# Reshaping a nanobody against the putative metal-dependent hydrolase DJ90_1065

The target was the bacterial protein DJ90_1065, possibly a single domain of it: MDYRYPIGKFEFTGKISTAQREQWIREIETLPARMRQAVEGLSEDQLNLPYREGGWTLRQVVHHVADSHINAYTRFKLALTEDNPTIRPYFEDRWAELPDSMADIGVSLALLEALHQRWVILLKALSEADYERTFQHPESGTTTSLAYNLGTYAWHGNHHLAHITSLRTRLVL

The starting binder was a 113-residue nanobody (VHH): EVQLVESGGGVVQPGGSLRLSCVASRILFGEYMMAWYRQTPGNQRDWLATIISDGRTFYADSVKGRFTVSRDNAKNTVYLQMNSLRPEDTALYYCRDVYRGYWGQGTLVTVSS

Predicted structure:
């Protein structure tokens, strides 16, 4: 069992169809409710368990998804309003150690709900041409289309959801 | 394969103490999570406590402050120190190798007035 990648890494080849984008949008749309369900009934001590040896606590995972998806949402808007903008990466490990990542998870669950409502409104309104727009990573020089980034973040939400649900299964919670 | 053997159960009066042991028969488990559970008839096993490889410990609210989990890696043994025992602590107690999914056979603790 690979506890770090319980659903594998994101992989997609070929042209991204309208049907594929619609499926990923549904995955993004439902993620906040699925996250809330996955943490339902966990005690404070259970939230402080790491999802794997050497990994983040479940609390950190919840706050990270909020941090990550704020950045992803922002990158969508940059790529829609600028021509292939260079995005600013962030040190997620360092963010996960900041004091607000130790806070009650309710604040990030609420944030995800509101953020994803706005995000899905945006995602459903984009044309095929909009999904071909790109942004660039400064370190790798890699150009990423919004269509590919949509799939990446549908996977990313499911990936971290699986960190929580797989630990619950292993601990019989 | 690997066997987990719990011991230290018995009959004790309310307010008393017991120490449970869980010995791994072959494989060292210092690189992963070990946990204690208890089960009453007709119910699912309840998680009580976890100890992870760096020594940090975590507890269910029902036992926090009364129970302490510890580990002796040289002996492949995990302990559960149970203090201030109550009648509702009466149960079959299990240890679990969380990473590998192994269960011990259980040891019975009876707290009776």
């Amino acid at each position: 069992m690979d506890y770090r990648y319980p659903i594998g890494k994101f992989e997609f080849t070929g042209k991204i169809s309208t049907a594929q984008r619609e499926q990923w949008i549904r995955e993004i749309e439902t993620l906040p409710a699925r996250m809330r369900q996955a943490v339902e009934g966990l005690s404070e001590d259970q939230l402080n368990l790491p999802y794997r040896e050497g990994g983040w606590t479940l609390r950190q995972v919840v706050h990270h998804v909020a941090d990550s998806h704020i950045n992803a949402y922002t990158r969508f808007k940059l790529a829609l309003t600028e021509d292939n903008p260079t995005i600013r990466p962030y040190f997620e490990d360092r963010w996960a150690e900041l004091p607000d990542s130790m806070a009650d998870i309710g604040v990030s669950l609420a944030l995800l709900e509101a953020l994803h409502q706005r995000w899905v409104i945006l995602l459903k309104a984009l044309s095929e041409a909009d999904y071909e727009r790109t942004f660039q990573h400064p370190e790798s020089g890699t150009t990423t289309s919004l269509a590919y980034n949509l799939g990446t973040y549908a996977w990313h939400g499911n990936h971290h959801l699986a960190h929580i649900t797989s630990l619950r299964t292993r601990l019989v919670l | 394969e690997v066997q987990l053997v719990e011991s230290g159960g018995g009959v004790v009066q309310p307010g008393g103490s017991l120490r449970l042991s869980c010995v791994a028969s072959r494989i060292l488990f210092g690189e992963y999570m070990m946990a204690w559970y208890r089960q009453t008839p007709g119910n699912q096993r309840d998680w009580l406590a976890t100890i992870i490889s760096d020594g940090r410990t975590f507890y269910a609210d029902s036992v926090k402050g009364r129970f302490t989990v510890s580990r002796d890696n040289a002996k492949n043994t995990v302990y559960l120190q149970m203090n201030s025992l109550r009648p509702e602590d009466t149960a079959l107690y299990y240890c679990r190798d969380v990473y590998r999914g192994y269960w011990g056979q259980g040891t019975l603790v009876t707290v009776s007035s």

Residues are numbered sequentially along each chain, without an antibody numbering scheme. All structures and binding outcomes were computed, and none was checked by experiment.

The nanobody began against two main stretches of the target, each part helix and part loop. Along target Asp45 to Glu53, its CDR2 loop supplied packing and hydrogen bonds, helped by CDR1 and the framework. Along target Leu167 to Leu173, CDR1, CDR3 and framework residues met a largely hydrophobic surface. CDR3 also reached target Tyr3. Each candidate was built from, and compared with, the best design up to that point, called the working design.

## Ser53Asp and Tyr59Asp

The first candidate placed two aspartates in CDR2. Binder Ser53 had hydrogen-bonded to target Glu53, and the backbone of Tyr59 to target Asp45.

Predicted affinity for the target worsened, and no reliable binding pose emerged. Both replacements put negative charge near an acidic target residue, so repulsion was a plausible cause. The starting sequence remained the working design.

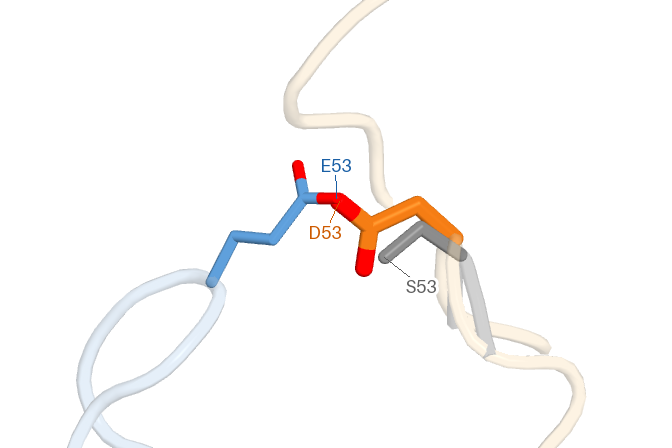
Ser53Asp is overlaid on the earlier pose beside target Glu53, with the old side chain gray, the new one orange and the target blue. Here and below, any dashes link polar atoms that lie close in one sampled model; the description keeps to bonds found in a majority of the models.

## Leu28Ile, Glu31Asp and Phe58His

In CDR1, Leu28 had made no lasting contact and Glu31 had only grazed target Glu53. In CDR2, Phe58 had rested on target Asn48, Leu49 and Pro50.

Set against the working design, this candidate came out behind in computed affinity and was dropped. Its placement was uncertain. The smaller, more polar histidine may have covered the patch poorly, though the CDR1 replacements could have contributed.

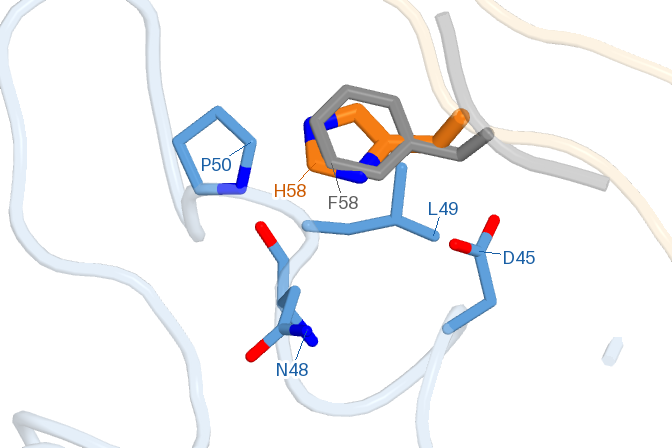
Phe58His is shown with target Asp45, Asn48, Leu49 and Pro50.

## Phe58Tyr, Arg96Tyr and Tyr99Met

This candidate added a hydroxyl to the same CDR2 ring and changed two CDR3 residues. Arg96 had hydrogen-bonded to the backbone of target Arg170, while Tyr99 had met target Tyr3 through packing and a backbone hydrogen bond.

Modelled recognition of the target was poorer than in the working design, which was retained. With no dependable pose to inspect, loss of the arginine's hydrogen bond was only one possible explanation.

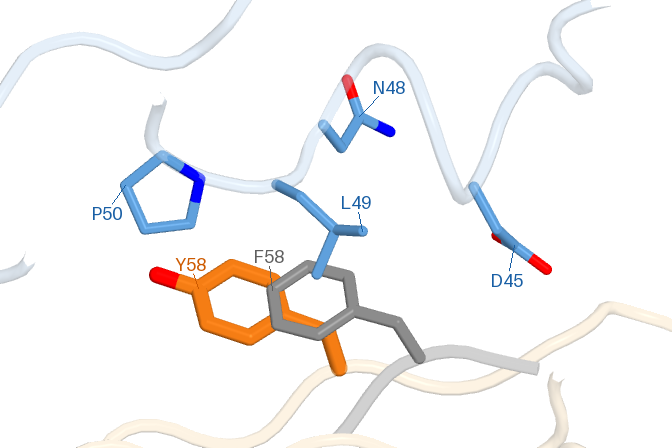
Phe58Tyr appears beside target Asp45, Asn48, Leu49 and Pro50.

## Met33Trp and Tyr99Val

Here a CDR1 side chain grew and a CDR3 side chain shrank. Met33 had lain against target Leu167, and Tyr99 against target Tyr3.

Once both replacements were introduced, the nanobody became a far tighter predicted binder, and this candidate became the working design. Trp33 kept the contact with target Leu167, extended to Pro50, Arg52 and Leu171, and hydrogen-bonded to Glu53. Val99 only brushed target Tyr3. The broad indole ring, bridging both stretches of the site, offered the likeliest explanation, although neither replacement was tested alone.

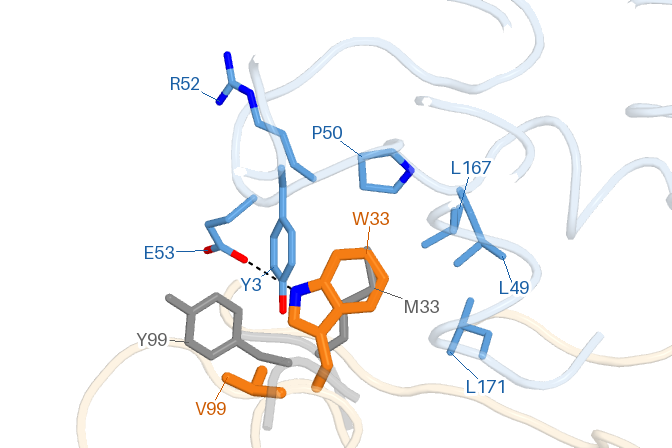
Met33Trp and Tyr99Val are shown among target Tyr3, Pro50, Arg52, Glu53, Leu167 and Leu171.

## Thr50Ser and Val98Tyr

In the new working design, CDR2 Thr50 had only skimmed target Leu171, whereas CDR3 Val98 had nestled against target Arg170 and Leu171.

Bearing serine and tyrosine at these positions, the nanobody was expected to bind far less strongly, and the pair was discarded. No trustworthy complex was obtained. Tyrosine may have been too bulky for valine's place, but the loss of threonine's methyl group could also have mattered.

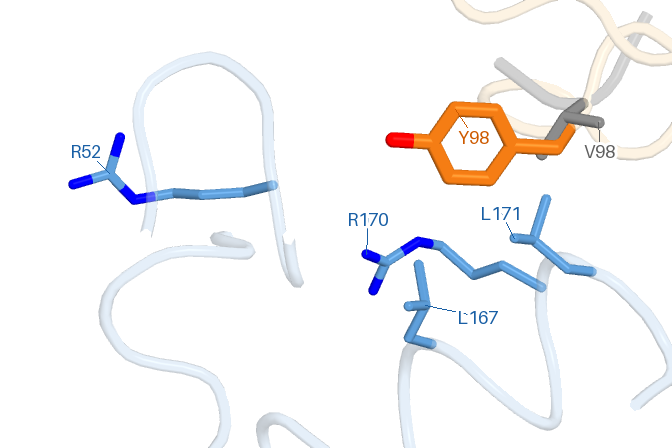
Val98Tyr is drawn with target Arg52, Leu167, Arg170 and Leu171.

## Glu31Asp and Phe58Tyr

Two earlier replacements returned as a pair. Binder Glu31 had been touching target Glu53 despite their shared charge, and Phe58 had still covered target Asn48, Leu49 and Pro50.

Predicted affinity was roughly maintained, and the working design stayed as it was. Asp31 remained against target Glu53, presumably relieving no repulsion. Tyr58 kept target Asn48 and Leu49 but traded Pro50 for Asp45. Its apparent tolerance here suggested that the CDR3 replacements lay behind the earlier setback involving Phe58Tyr.

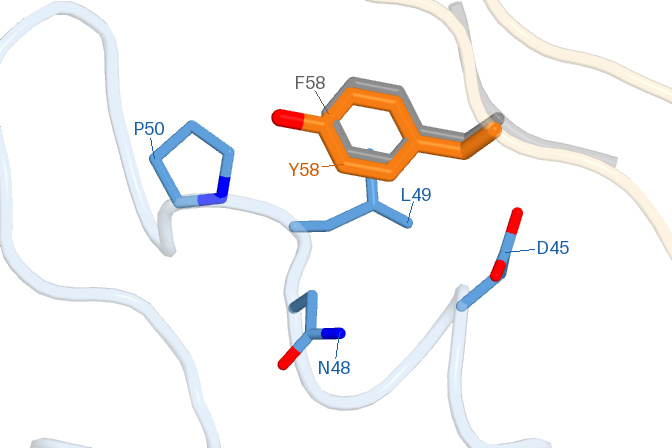
Phe58Tyr is seen next to target Asp45, Asn48, Leu49 and Pro50.

## Phe58Leu, Tyr59Phe and Arg96Gly

These replacements removed the binder ring lying over target Asn48 to Pro50, the hydroxyl of Tyr59 and the side chain of Arg96. Tyr59 had bonded to target Asp45 through its backbone, and Arg96 had by now leaned on target Val172.

The candidate's computed affinity fell far behind that of the working design, so it was set aside. It could not be placed with confidence. Lost packing at positions 58 and 96 seemed a likelier cause than Tyr59Phe, since a backbone bond does not need the hydroxyl.

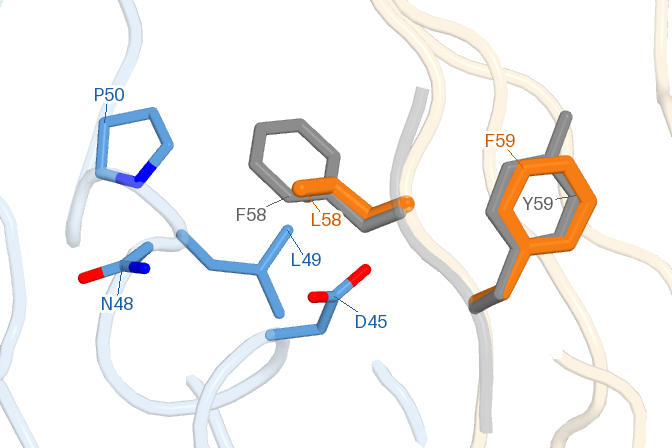
Phe58Leu and Tyr59Phe are superimposed on the earlier pose near target Asp45, Asn48, Leu49 and Pro50.

## Thr50Phe and Thr57Val

Two CDR2 threonines gave way to hydrophobic residues. Thr50 had made marginal contact with target Leu171, and Thr57 had lacked a steady partner.

Predicted recognition was far poorer than in the working design, and neither replacement was kept. The binding geometry was unresolved. A phenyl ring at position 50 might have crowded the interface, although an effect of Val57 on the loop could not be excluded.

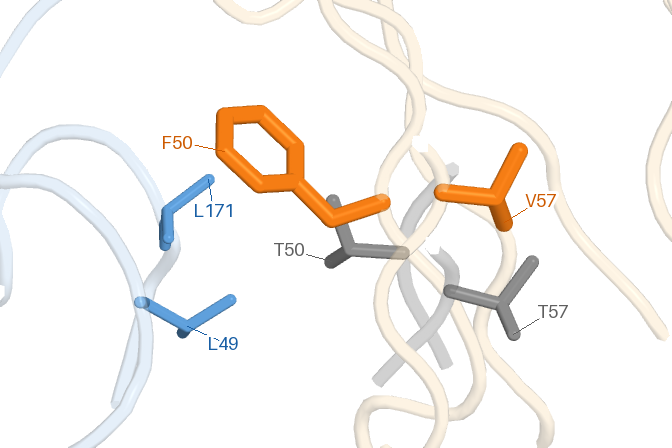
Thr50Phe and Thr57Val are shown with target Leu49 and Leu171.

## Arg56Lys, Phe58Trp and Gly101Leu

In CDR2, Arg56 had just reached target Pro50, part of the patch under Phe58. In CDR3, Gly101 had made no consistent contact.

With these three replacements, the nanobody became a tighter binder in the model, and all were carried forward. Trp58 lay on target Leu49 and Pro50 and hydrogen-bonded to the backbone of Asn48, which a phenylalanine side chain cannot do. Leu101 reached target Arg170, while Lys56 had no stable partner.

Nearby contacts shifted too: binder Trp33 lost its bond to target Glu53, and binder Ile52 moved from target Pro50 to Glu53. The gain could have come from the new bond, the added leucine packing or both.

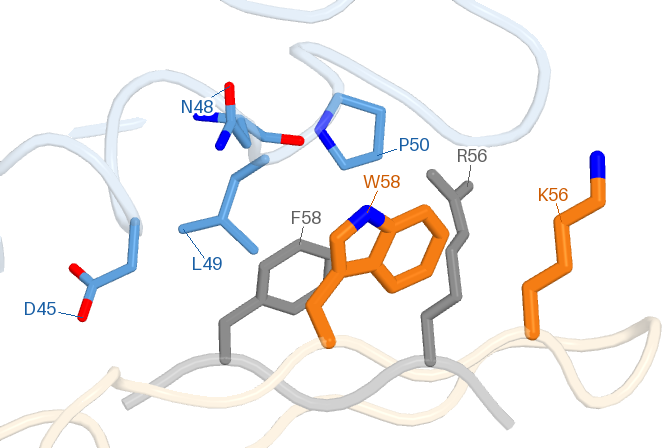
Phe58Trp and Arg56Lys appear with target Asp45, Asn48, Leu49 and Pro50.

## Val99Ile and Leu101Gln

Both replacements fell in CDR3, where Val99 had lightly touched target Tyr3 and Leu101 had pressed against target Arg170.

Modelled affinity worsened, leaving the working design unchanged. Ile99 made fuller contact with target Tyr3, but Gln101 had no steady hold on the target. Arginine's long side chain offers a surface for nonpolar packing, and losing that contact probably outweighed anything gained at position 99.

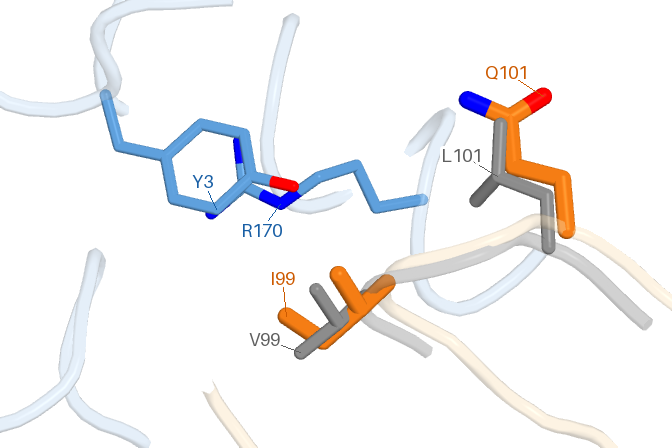
Val99Ile and Leu101Gln are drawn beside target Tyr3 and Arg170.

## Glu31Asn and Ile52Val

This candidate neutralized CDR1 Glu31, which had rested on target Tyr3 near the like-charged Glu53. It also shortened CDR2 Ile52, which had packed against that same target glutamate.

Its predicted affinity came out far behind the working design's, and it was rejected. No credible pose emerged, and the earlier contacts did not readily explain so large a loss, since removing a like charge would ordinarily help.

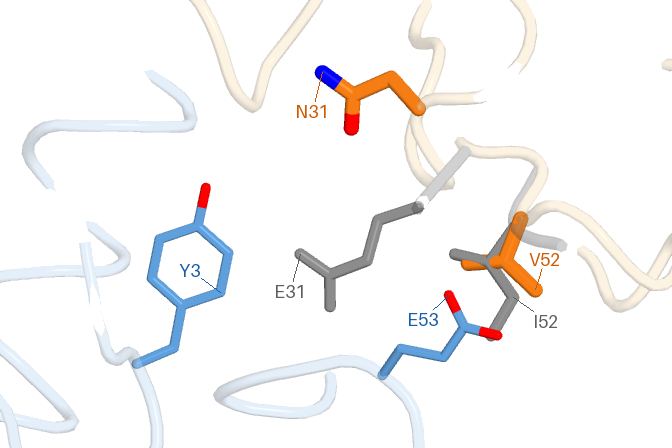
Glu31Asn and Ile52Val are laid over the earlier pose with target Tyr3 and Glu53.

## Tyr32Phe and Ile52Val

Ile52Val was next paired with removal of a CDR1 hydroxyl. Binder Tyr32 had only grazed target Glu53, against which Ile52 had packed.

Computed recognition improved, and this candidate became the working design. Phe32 and Val52 made much the same contacts as their predecessors, but the backbones of binder Ser53 and Asp54 gained hydrogen bonds to target Glu53. The trimmed side chains may have let CDR2 settle around that residue. Valine was evidently tolerable here, which cast suspicion on Glu31Asn, or its pairing with valine, in the previous candidate.

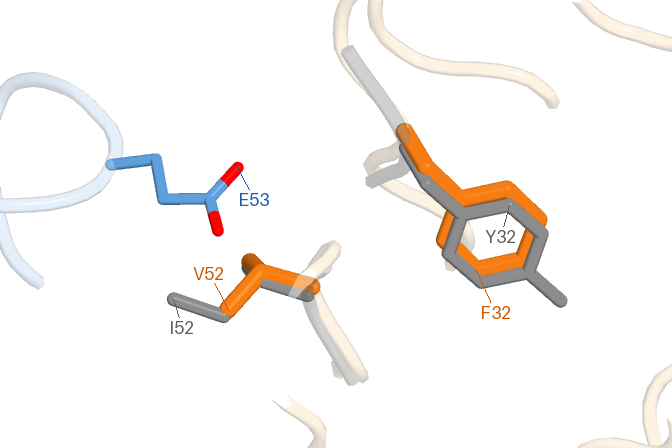
Ile52Val and Tyr32Phe are shown with target Glu53.

## Trp33Val and Trp58Ile

Two binder tryptophans became smaller, branched residues. Trp33 had spanned target Pro50, Arg52, Leu167 and Leu171, and Trp58 had engaged target Asn48, Leu49 and Pro50.

Carrying these replacements, the nanobody was predicted to bind far less strongly, so the tryptophans stayed. No well-defined complex resulted. Valine and isoleucine probably could not cover the same surface, and neither side chain can donate a hydrogen bond.

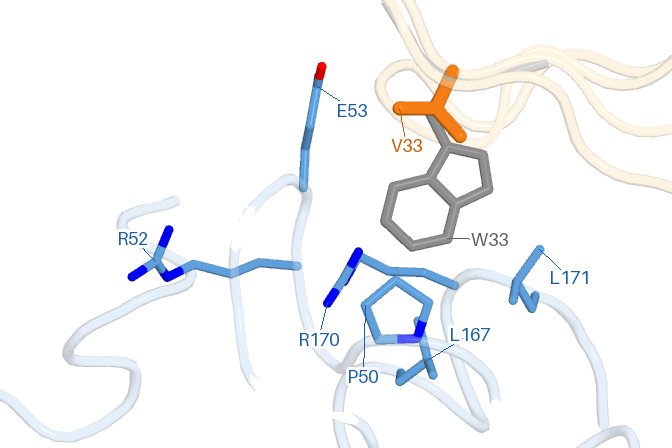
Trp33Val is overlaid on the earlier pose among target Pro50, Arg52, Glu53, Leu167, Arg170 and Leu171.

## Glu31Asp and Trp33Met

In CDR1, Glu31, which had touched target Tyr3, was shortened. Trp33, which had bridged the two target stretches, reverted to methionine.

Expected affinity declined, and the candidate was not adopted. Met33 retained only target Pro50, while Asp31 lost target Tyr3 yet stayed near the negative charge of Glu53. Binder Asp54 also lost its backbone bond to that glutamate, although Phe32 gained one. The result fitted a need for a large ring at position 33, without isolating it.

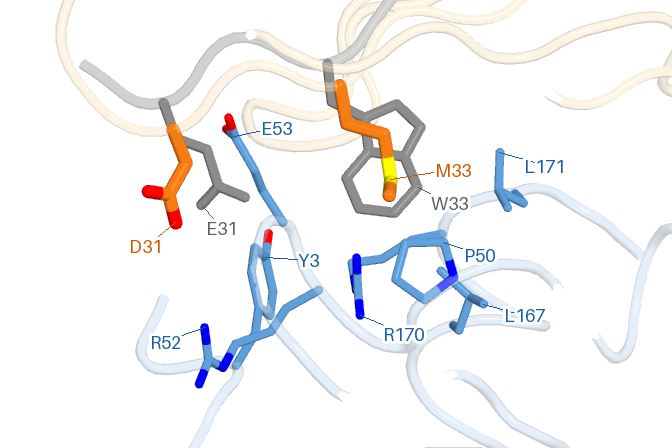
Trp33Met and Glu31Asp appear with target Tyr3, Pro50, Arg52, Glu53, Leu167 and Leu171.

## Tyr59Ile and Arg96Ser

CDR2 Tyr59 had by this stage made only faint contact with target Asp45. CDR3 Arg96 had again been hydrogen-bonded to the backbone of target Arg170.

In predicted affinity, the candidate trailed far behind the working design and was discarded. Its pose was unreliable. Serine was probably too short to replace arginine's contact, consistent with the losses in the Tyr96 and Gly96 candidates, though Ile59 may have shared responsibility.

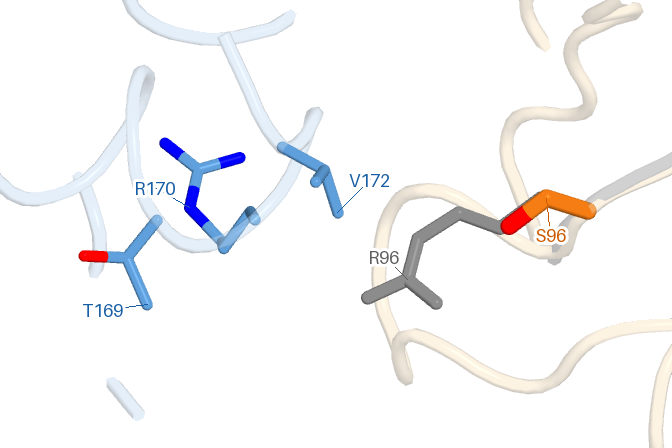
Arg96Ser is superimposed on the earlier pose near target Thr169, Arg170 and Val172.

## The resulting design

The best design carried Tyr32Phe, Met33Trp, Ile52Val, Arg56Lys, Phe58Trp, Tyr99Val and Gly101Leu. Its interface was modelled with confidence, and its predicted binding was far better than at the start.

Its sequence was: EVQLVESGGGVVQPGGSLRLSCVASRILFGEFWMAWYRQTPGNQRDWLATIVSDGKTWYADSVKGRFTVSRDNAKNTVYLQMNSLRPEDTALYYCRDVVRLYWGQGTLVTVSS

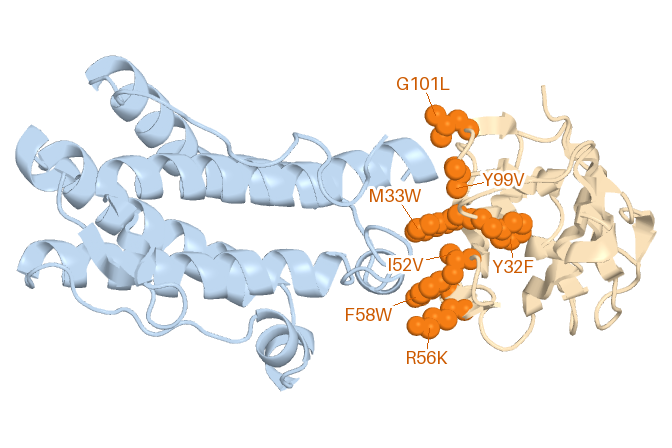
The whole final complex shows the target in pale blue, the binder in pale orange and the side chains that differ from the start as orange spheres.

## What this target wants from a binder

Because replacements always came in groups, preferences at single positions remain inferences. The predictions favored tryptophan at binder position 33, bridging target Pro50 and Arg52 to Leu167 and Leu171. They also favored it at 58, covering target Leu49 and Pro50 while bonding to the Asn48 backbone.

Around target Arg170, they favored a long hydrogen-bond donor at binder position 96, a compact valine at 98 and a nonpolar leucine at 101. Target Glu53 was best served by binder Val52, Ser53 and backbone donors from CDR2. Framework Tyr37 and Trp47 also supported the interface but were never varied.

The predictions disfavored candidates that added acids near target Asp45 and Glu53, shrank the rings at binder positions 33 or 58, replaced Thr50 or Arg96, enlarged Val98 or made position 101 polar. They also argued for caution in neutralizing binder Glu31, despite its like-charged neighbor on the target.